# Designing a minibinder for a nuclear transport factor 2 family protein

The target is a nuclear transport factor 2 family protein from a Chloroflexota bacterium.

Target sequence: MAISTEDRMAIMDLLSRYNHAIDGGDTEAWLDCFTEDAVYEFPPDRRWEGIEQLREVAESRAANPDQPASRHWLNNVLIEGDDQEARVTSYVMLLRLSDCPRINHTGMYRHTLRKVDGAWKFAHRRMDQDR

Starting binder: SDDDVDEDEVLGHAEIKRRLKKLLREAAETGGSEAVVERMRKLARQIIKNQPSLLPVTDEELAAMSNDEVIELVRSLVSKIEFIQNL

In silico complex, binder last:
Amino acid sequence: MAISTEDRMAIMDLLSRYNHAIDGGDTEAWLDCFTEDAVYEFPPDRRWEGIEQLREVAESRAANPDQPASRHWLNNVLIEGDDQEARVTSYVMLLRLSDCPRINHTGMYRHTLRKVDGAWKFAHRRMDQDR
Amino acid sequence: SDDDVDEDEVLGHAEIKRRLKKLLREAAETGGSEAVVERMRKLARQIIKNQPSLLPVTDEELAAMSNDEVIELVRSLVSKIEFIQNL
């Protein structure tokens, strides 16, 4: 079935919830954005498979006494797919908030989303960082 | 001093990265000398003890690694820290 307006809004909400969770340091909210078997790719050769590896990463980040403050600014969202699976591309600008707000980097996210028990979640997340 | 590793200190990720990068440069300069690799192992043991989520390797697994494997573990850890910082 074609992707509905309601699904498009829910997908936009998922993208926002991810960024709020990671920028706000909310590990469980961040993990809730992913399927149990989710993959997070960070080229050239970093890859995290499944919720237990993602939890390990999130716990490591949470334990870091000097984690820098950030703001993920995301836009230019394209959504394709159907009511069960979607492919989403978007631009990201990550701001670092230390001494003054500045652009840390830019990039493109390439996502595969799946609907699980009526909720959209990331099944695959790839960050193609510029530079 | 970077060589004075406090067994109980929880180092920040930026400080860990700085120390690991310094050790990688020294390994490159010395052809992976035993002394440099031993300092890598000492820092790794401290990380395993105090921040196991960052380096989920047992002491037994670390002890079993060759010097080249330890150098690669350190390189991989620097990459992991950069990923975590920008998640």

Every structure and every verdict on binding here comes from computation, not measurement.

## The binder's first helix and the loop before it

The first mutant, E15I, ranks about level with the starting design. Glu15, in the binder's first helix, has no steady contact with the target, and isoleucine only grazes the target's Asp66. Backbone hydrogen bonds appear at the binder's C-terminal end without a net benefit, so the starting design remains the current lead.

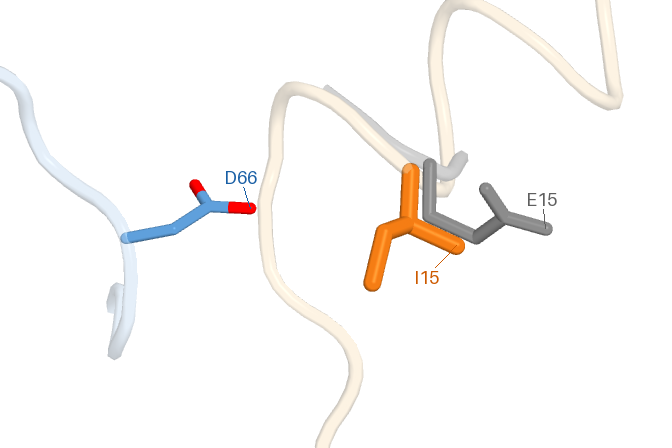
E15I beside target Asp66, with the old side chain in gray, the new one in orange and target residues in blue. Each close-up shows one of several predicted models, with close polar atoms joined by dashes; some don't hold up in repeat predictions, and the text doesn't count them.

G12Y/H13T/A14H is expected to hurt. In the current lead, binder His13 rests against the target's Asn64 and makes backbone hydrogen bonds to Asn64 and Asp66, while Gly12 brushes the same loop and Ala14 has no steady partner. The mutant cannot be placed confidently on the target. Losing the histidine ring or replacing a flexible glycine with tyrosine could each be responsible.

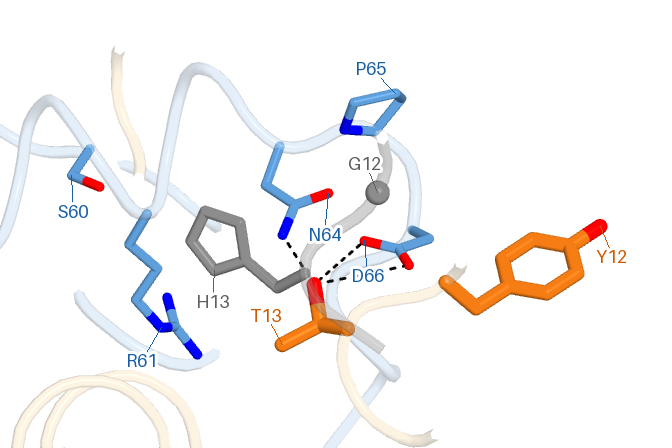
G12Y and H13T with target Ser60, Arg61, Asn64, Pro65 and Asp66.

L11Y leaves the ranking essentially unchanged. Binder Leu11, in the loop before the first helix, only skims the target's Pro65, and tyrosine does the same. His13 picks up a hydrogen bond to the backbone of target Ser60, but the larger ring itself finds nothing new to cover.

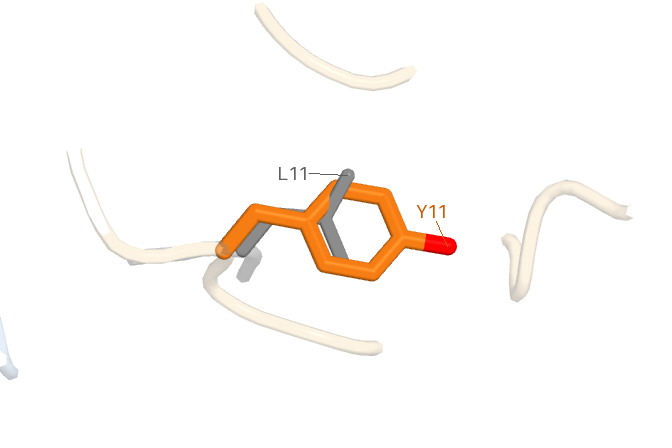
L11Y, with no target residue near enough to be drawn.

## The binder's middle loop and C-terminal end

S53R/L87E ranks lower. Ser53, in the binder's middle loop, lies lightly against the target helix bearing Glu56, Glu59 and Ser60. Leu87, the binder's last residue, nestles among the target's Ile22, Trp30, Tyr40 and Val57, with backbone hydrogen bonds to Tyr18 and Tyr40. The mutant has no reliable pose. Burying a charged side chain in this hydrophobic pocket is a likely cost, though Arg53 may contribute.

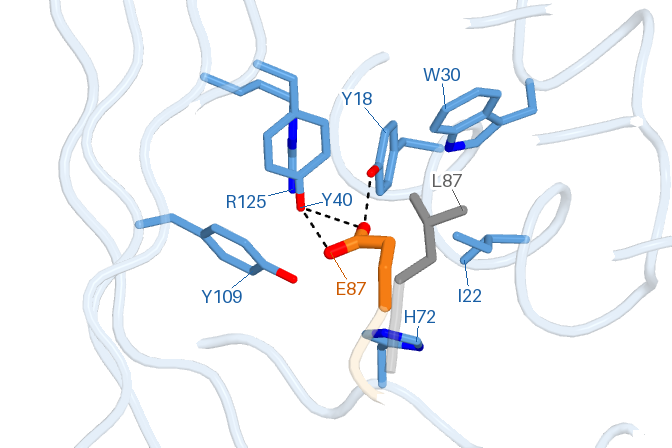
L87E with target Tyr18, Ile22, Trp30, Tyr40 and His72.

The mutant H13R/S53V/L54W is predicted to bind more weakly. It alters two patches at once: binder His13 at the target's Asn64 loop, and binder Ser53 and Leu54 near target Ser60, against which Leu54 rests. All the replacements are bigger, so crowding is plausible, but the binding mode is too uncertain to locate the problem.

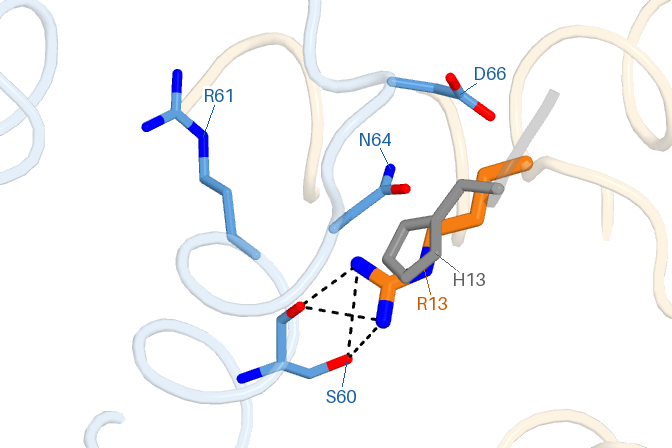
H13R with target Ser60, Arg61, Asn64 and Asp66.

S53Y/I84Q also falls below the current lead. Ile84, in the binder's fourth helix, lies against the target's Val57 and Arg61 and has a backbone hydrogen bond to the latter. No dependable complex emerges for the mutant. Polar glutamine may cover that surface poorly, or tyrosine may be too large for position 53.

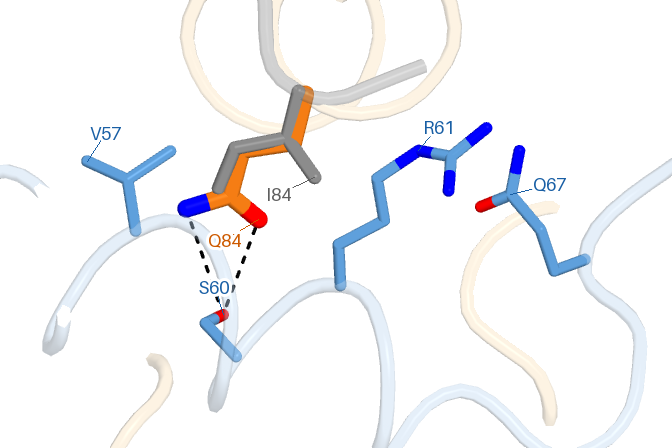
I84Q with target Val57, Ser60, Arg61 and Gln67.

With P56R, the ranking hardly moves. Pro56 in the binder's middle loop only brushes the target's Glu56, whereas arginine lies against it and forms a salt bridge. Exposed charges already interact well with water, which may be why pairing them brings no clear gain.

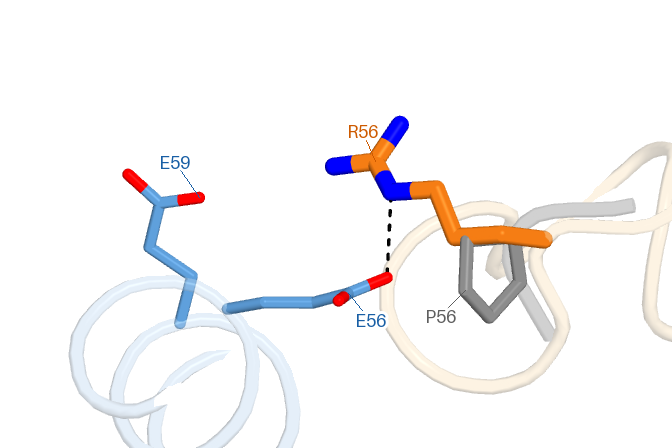
Binder P56R with target Glu56 and Glu59.

S53A is expected to neither help nor hurt. Alanine settles against the target's Glu59 and Ser60, which serine only grazed, and binder His13 gains a hydrogen bond to the Ser60 backbone. The serine hydroxyl therefore seems dispensable here. The starting design is still the current lead.

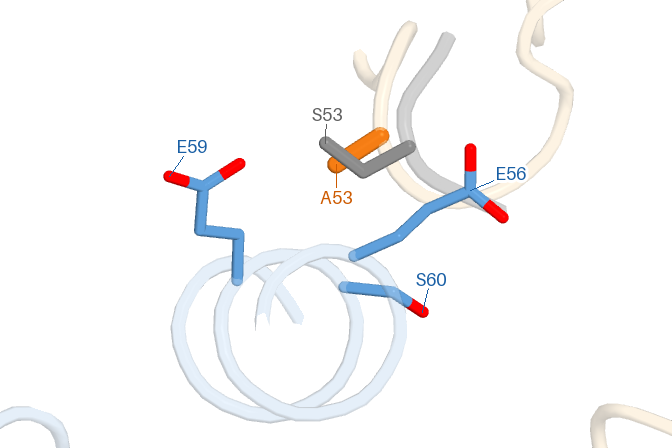
S53A with target Glu56, Glu59 and Ser60.

## The fourth helix and the target's strands

N86I ranks higher. Asn86, near the end of the binder's fourth helix, touches only the target's His105. Isoleucine keeps that contact and adds Phe42 and Leu94, so a hydrophobic side chain probably suits this largely nonpolar surface better than an amide. Binder Ser76 and Phe83 also gain contacts with target Arg46. The change is carried forward, and this mutant becomes the current lead.

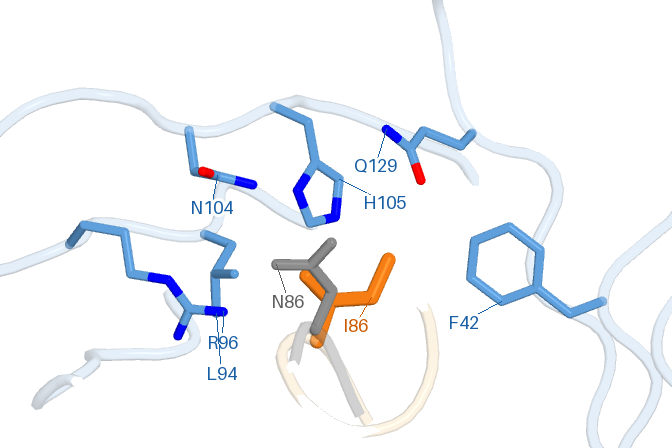
N86I with target Phe42, Leu94, Arg96 and His105.

S76A/S79L/L87Y ranks far lower. In the current lead, binder Ser76 has a backbone hydrogen bond to the target's Arg46, Ser79 just reaches Asp45 and Arg46, and Leu87 occupies the hydrophobic pocket. The mutant's placement is uncertain. Tyrosine may be too bulky for the pocket, or leucine at 79 may be a poor neighbor for charged residues.

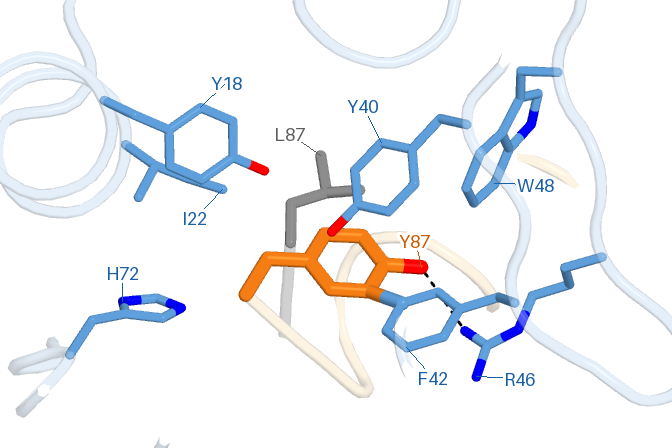
L87Y with target Tyr18, Ile22, Tyr40, Phe42, Trp48 and His72.

A35E/N67D/Q85E is predicted to bind more tightly. Binder positions 35 and 67, in the second and fourth helices, have no steady target contact before or after. Glu85 keeps the backbone hydrogen bond that Gln85 made to the target's Arg96. Its negative charge may suit that arginine, but no salt bridge appears.

Elsewhere, binder Ser53 and Leu54 gain backbone hydrogen bonds to target Ser60, and Phe83 trades target Arg46 for Val57. The contacts do not single out a cause, and all three changes enter the current lead.

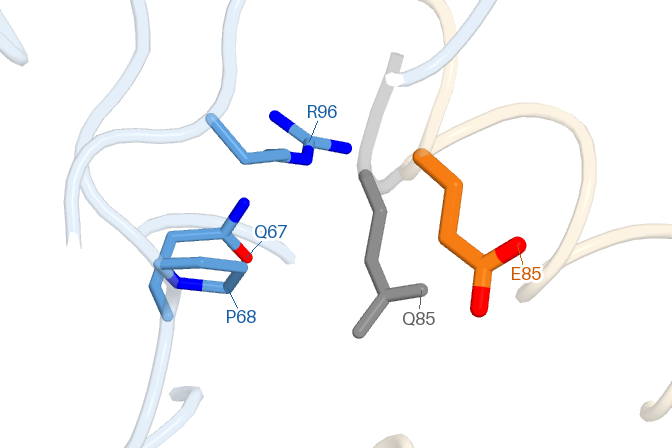
Q85E with target Gln67, Pro68 and Arg96.

H13K/S53D is expected to hurt badly. Binder His13 had been hydrogen bonded to the target's Ser60, Asn64 and Asp66, while Ser53 rested on Glu59 and made a backbone hydrogen bond to Ser60. The mutant yields no trustworthy pose. Aspartate could be repelled by target Glu56 and Glu59, and flexible lysine may be a poor substitute for the histidine ring.

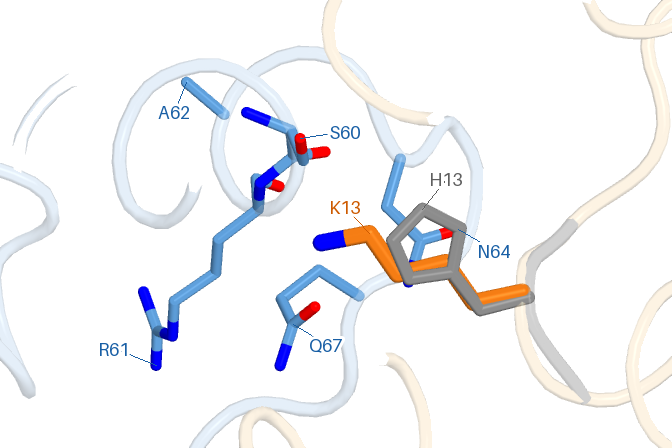
H13K, laid onto the earlier design's pose, with target Ser60, Arg61, Asn64 and Gln67.

E85Q/I86N, which restores two starting residues, ranks much lower. Position 85 keeps its backbone hydrogen bond to the target's Arg96. Binder Ile86, by now against target Tyr40, Phe42, His105 and Met127, gives way to an asparagine that retains only His105 of these and hydrogen bonds to Arg96 and Asn104. Together with the N86I result, this suggests that polar bonds cannot replace the hydrophobic contact, although losing Glu85 may also matter.

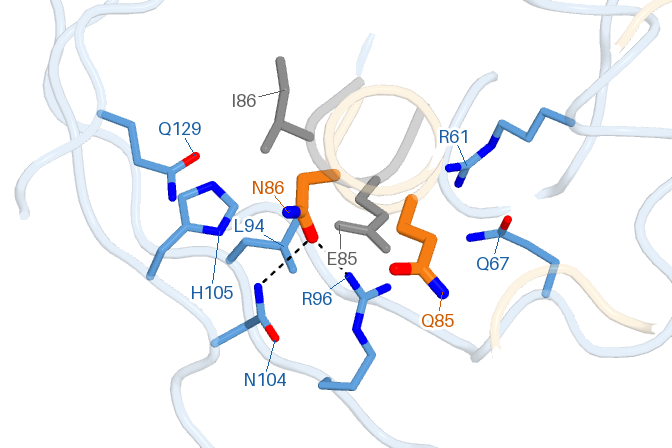
E85Q and I86N with target Leu94, Arg96, Asn104 and His105.

## Charge and size along the fourth helix

K80R/I84E/L87G is predicted to bind far more weakly. In the current lead, binder Lys80 forms a salt bridge with the target's Glu56, Ile84 lies on Ser60 and Arg61, and Leu87 fills its pocket. No confident complex is found for the mutant. Arginine preserves the charge at 80, so the likelier causes are the lost hydrophobic surface at 84 and a pocket that glycine cannot fill.

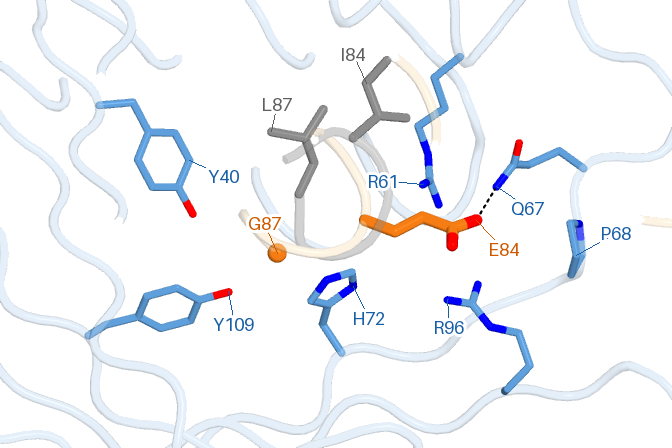
I84E and L87G with target Tyr40, Arg61, His72 and Arg96.

G12K/E85Q/I86E drops a long way in the ranking. Binder Lys12 leans on the target's Asp66, which glycine only skimmed, but Gln85 loses the bond to Arg96 and merely grazes Leu94. Glu86 keeps target Phe42 and His105 while giving up Tyr40 and Met127, and binder Leu87 slips off Val57. The result again fits a preference for hydrophobic character at 86, without isolating it.

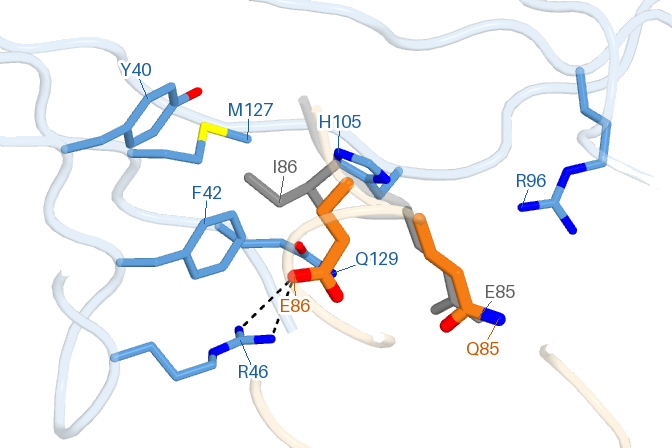
E85Q and I86E with target Tyr40, Phe42, Arg96, His105 and Met127.

K80Y/E82Q/I84F ranks well below the current lead. Tyrosine cannot make the salt bridge from binder Lys80 to target Glu56, and phenylalanine puts a large ring where Ile84 met Ser60 and Arg61. Glu82 had only brushed target Phe42. With the mutant's pose unresolved, lost charge pairing and crowding both remain possible explanations.

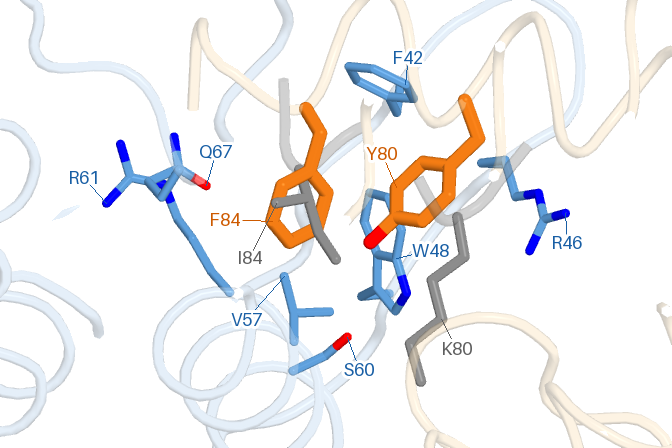
K80Y and I84F with target Trp48, Val57, Ser60 and Arg61.

P56K/E82K is expected to help. Binder Lys56 lies against the target's Glu56, as proline does in the current lead. Lys82 replaces a glutamate that had little contact and forms a salt bridge with target Asp45. Binder Ser79 now also meets Asp45, and Lys80 gains target Trp48 and Ser60, while binder Leu54 loosens from Ser60.

Reversing the charge near Asp45 is the more tempting explanation, since arginine at 56 made no difference earlier, but neither change is tested alone. Both are kept in the new current lead.

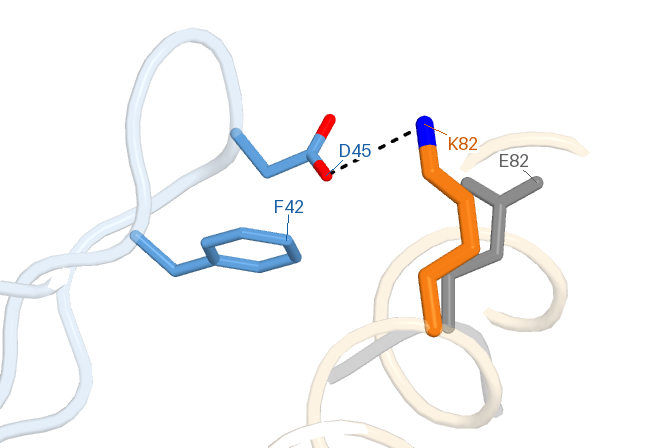
E82K with target Phe42 and Asp45.

## The pocket and the Asn64 loop

L54R/L87F ranks far lower. Binder Leu54 by now only grazes the target's Ser60, whereas Leu87 still sits among Ile22, Trp30, Tyr40 and Val57 with a backbone hydrogen bond to Tyr18. The mutant cannot be positioned reliably. Phenylalanine is hydrophobic too, so the pocket may select for shape, but arginine at 54 could instead disturb the binder's own loop.

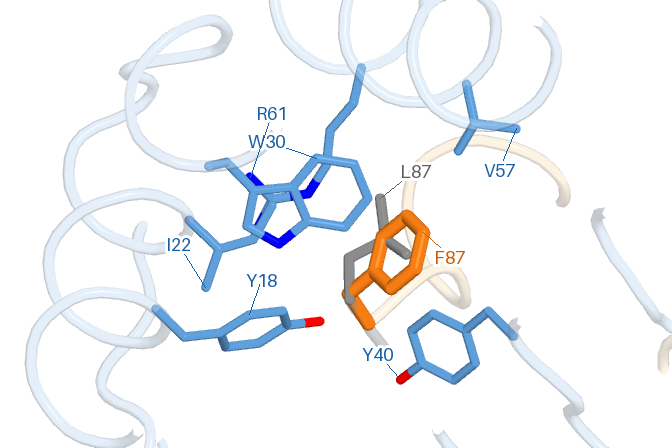
L87F with target Tyr18, Ile22, Trp30, Tyr40 and Val57.

The single change H13S is predicted to weaken binding greatly. Binder His13 rests on the target's Asn64 and makes a backbone hydrogen bond to it. Serine keeps that bond and adds others to Asn64 and Asp66, but loses the ring's close contact. Despite further new bonds elsewhere, binder Val10 leaves target Pro65, Ser79 no longer rests on Asp45, and Lys80 leaves Trp48. The histidine seems to help seat the whole binder in a way that extra hydrogen bonds do not.

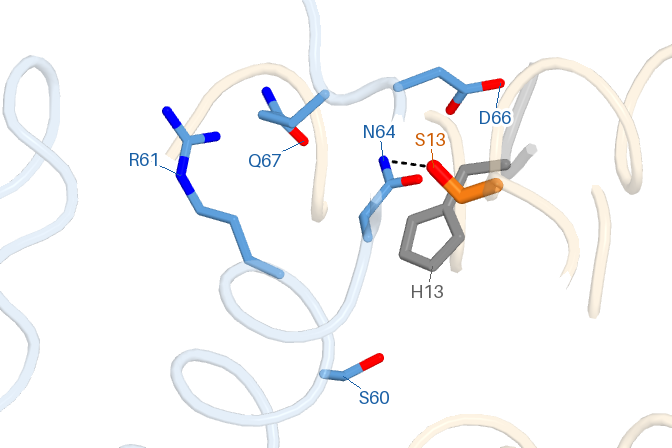
H13S with target Ser60, Arg61, Asn64 and Asp66.

## What this target wants from a binder

The best design overall carries A35E/P56K/N67D/E82K/Q85E/N86I. It ranks far higher than the start, and its interface is predicted with confidence.

Final binder: SDDDVDEDEVLGHAEIKRRLKKLLREAAETGGSEEVVERMRKLARQIIKNQPSLLKVTDEELAAMSDDEVIELVRSLVSKIKFIEIL

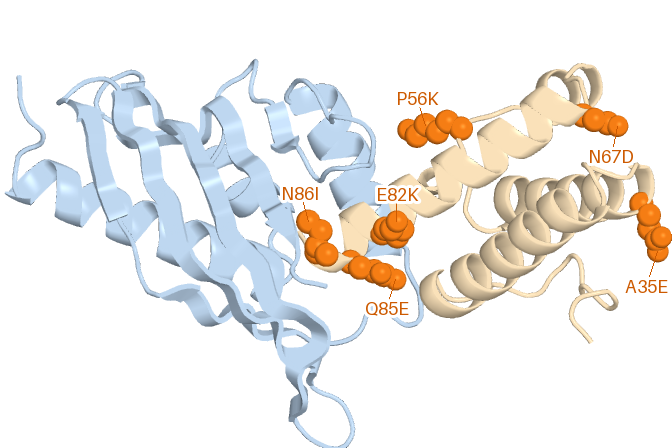
The final complex, with the target in pale blue, the binder in pale orange and side chains that differ from the start as orange spheres.

The predictions favor a hydrophobic core at the binder's C-terminal end. Leu87 fills the pocket of target Ile22, Trp30, Tyr40 and Val57. Phe83, never varied, lies against target Tyr40, Phe42, Trp48, Leu54 and Val57, and Ile84 covers Ser60 and Arg61. Ile86, the only change shown to rank higher on its own, spans target Tyr40, Phe42, His105 and Met127.

Around this core, the favored design matches the target's charges, with binder Lys80 paired to Glu56 and Lys82 to Asp45. Binder Glu85 has a backbone bond to target Arg96, though the value of its charge is unproven. Further out, the predictions favor histidine at binder position 13 against target Asn64, and a small residue at 53 beside target Ser60.

The clearest things to avoid are shrinking His13 to serine and putting a polar residue at 86. Replacing Ile84 or Leu87, or enlarging Ser53, also ranks lower every time, though always alongside other changes. The peripheral substitutions tried at 11 and 15, and the added salt bridge from position 56, bring no predicted gain.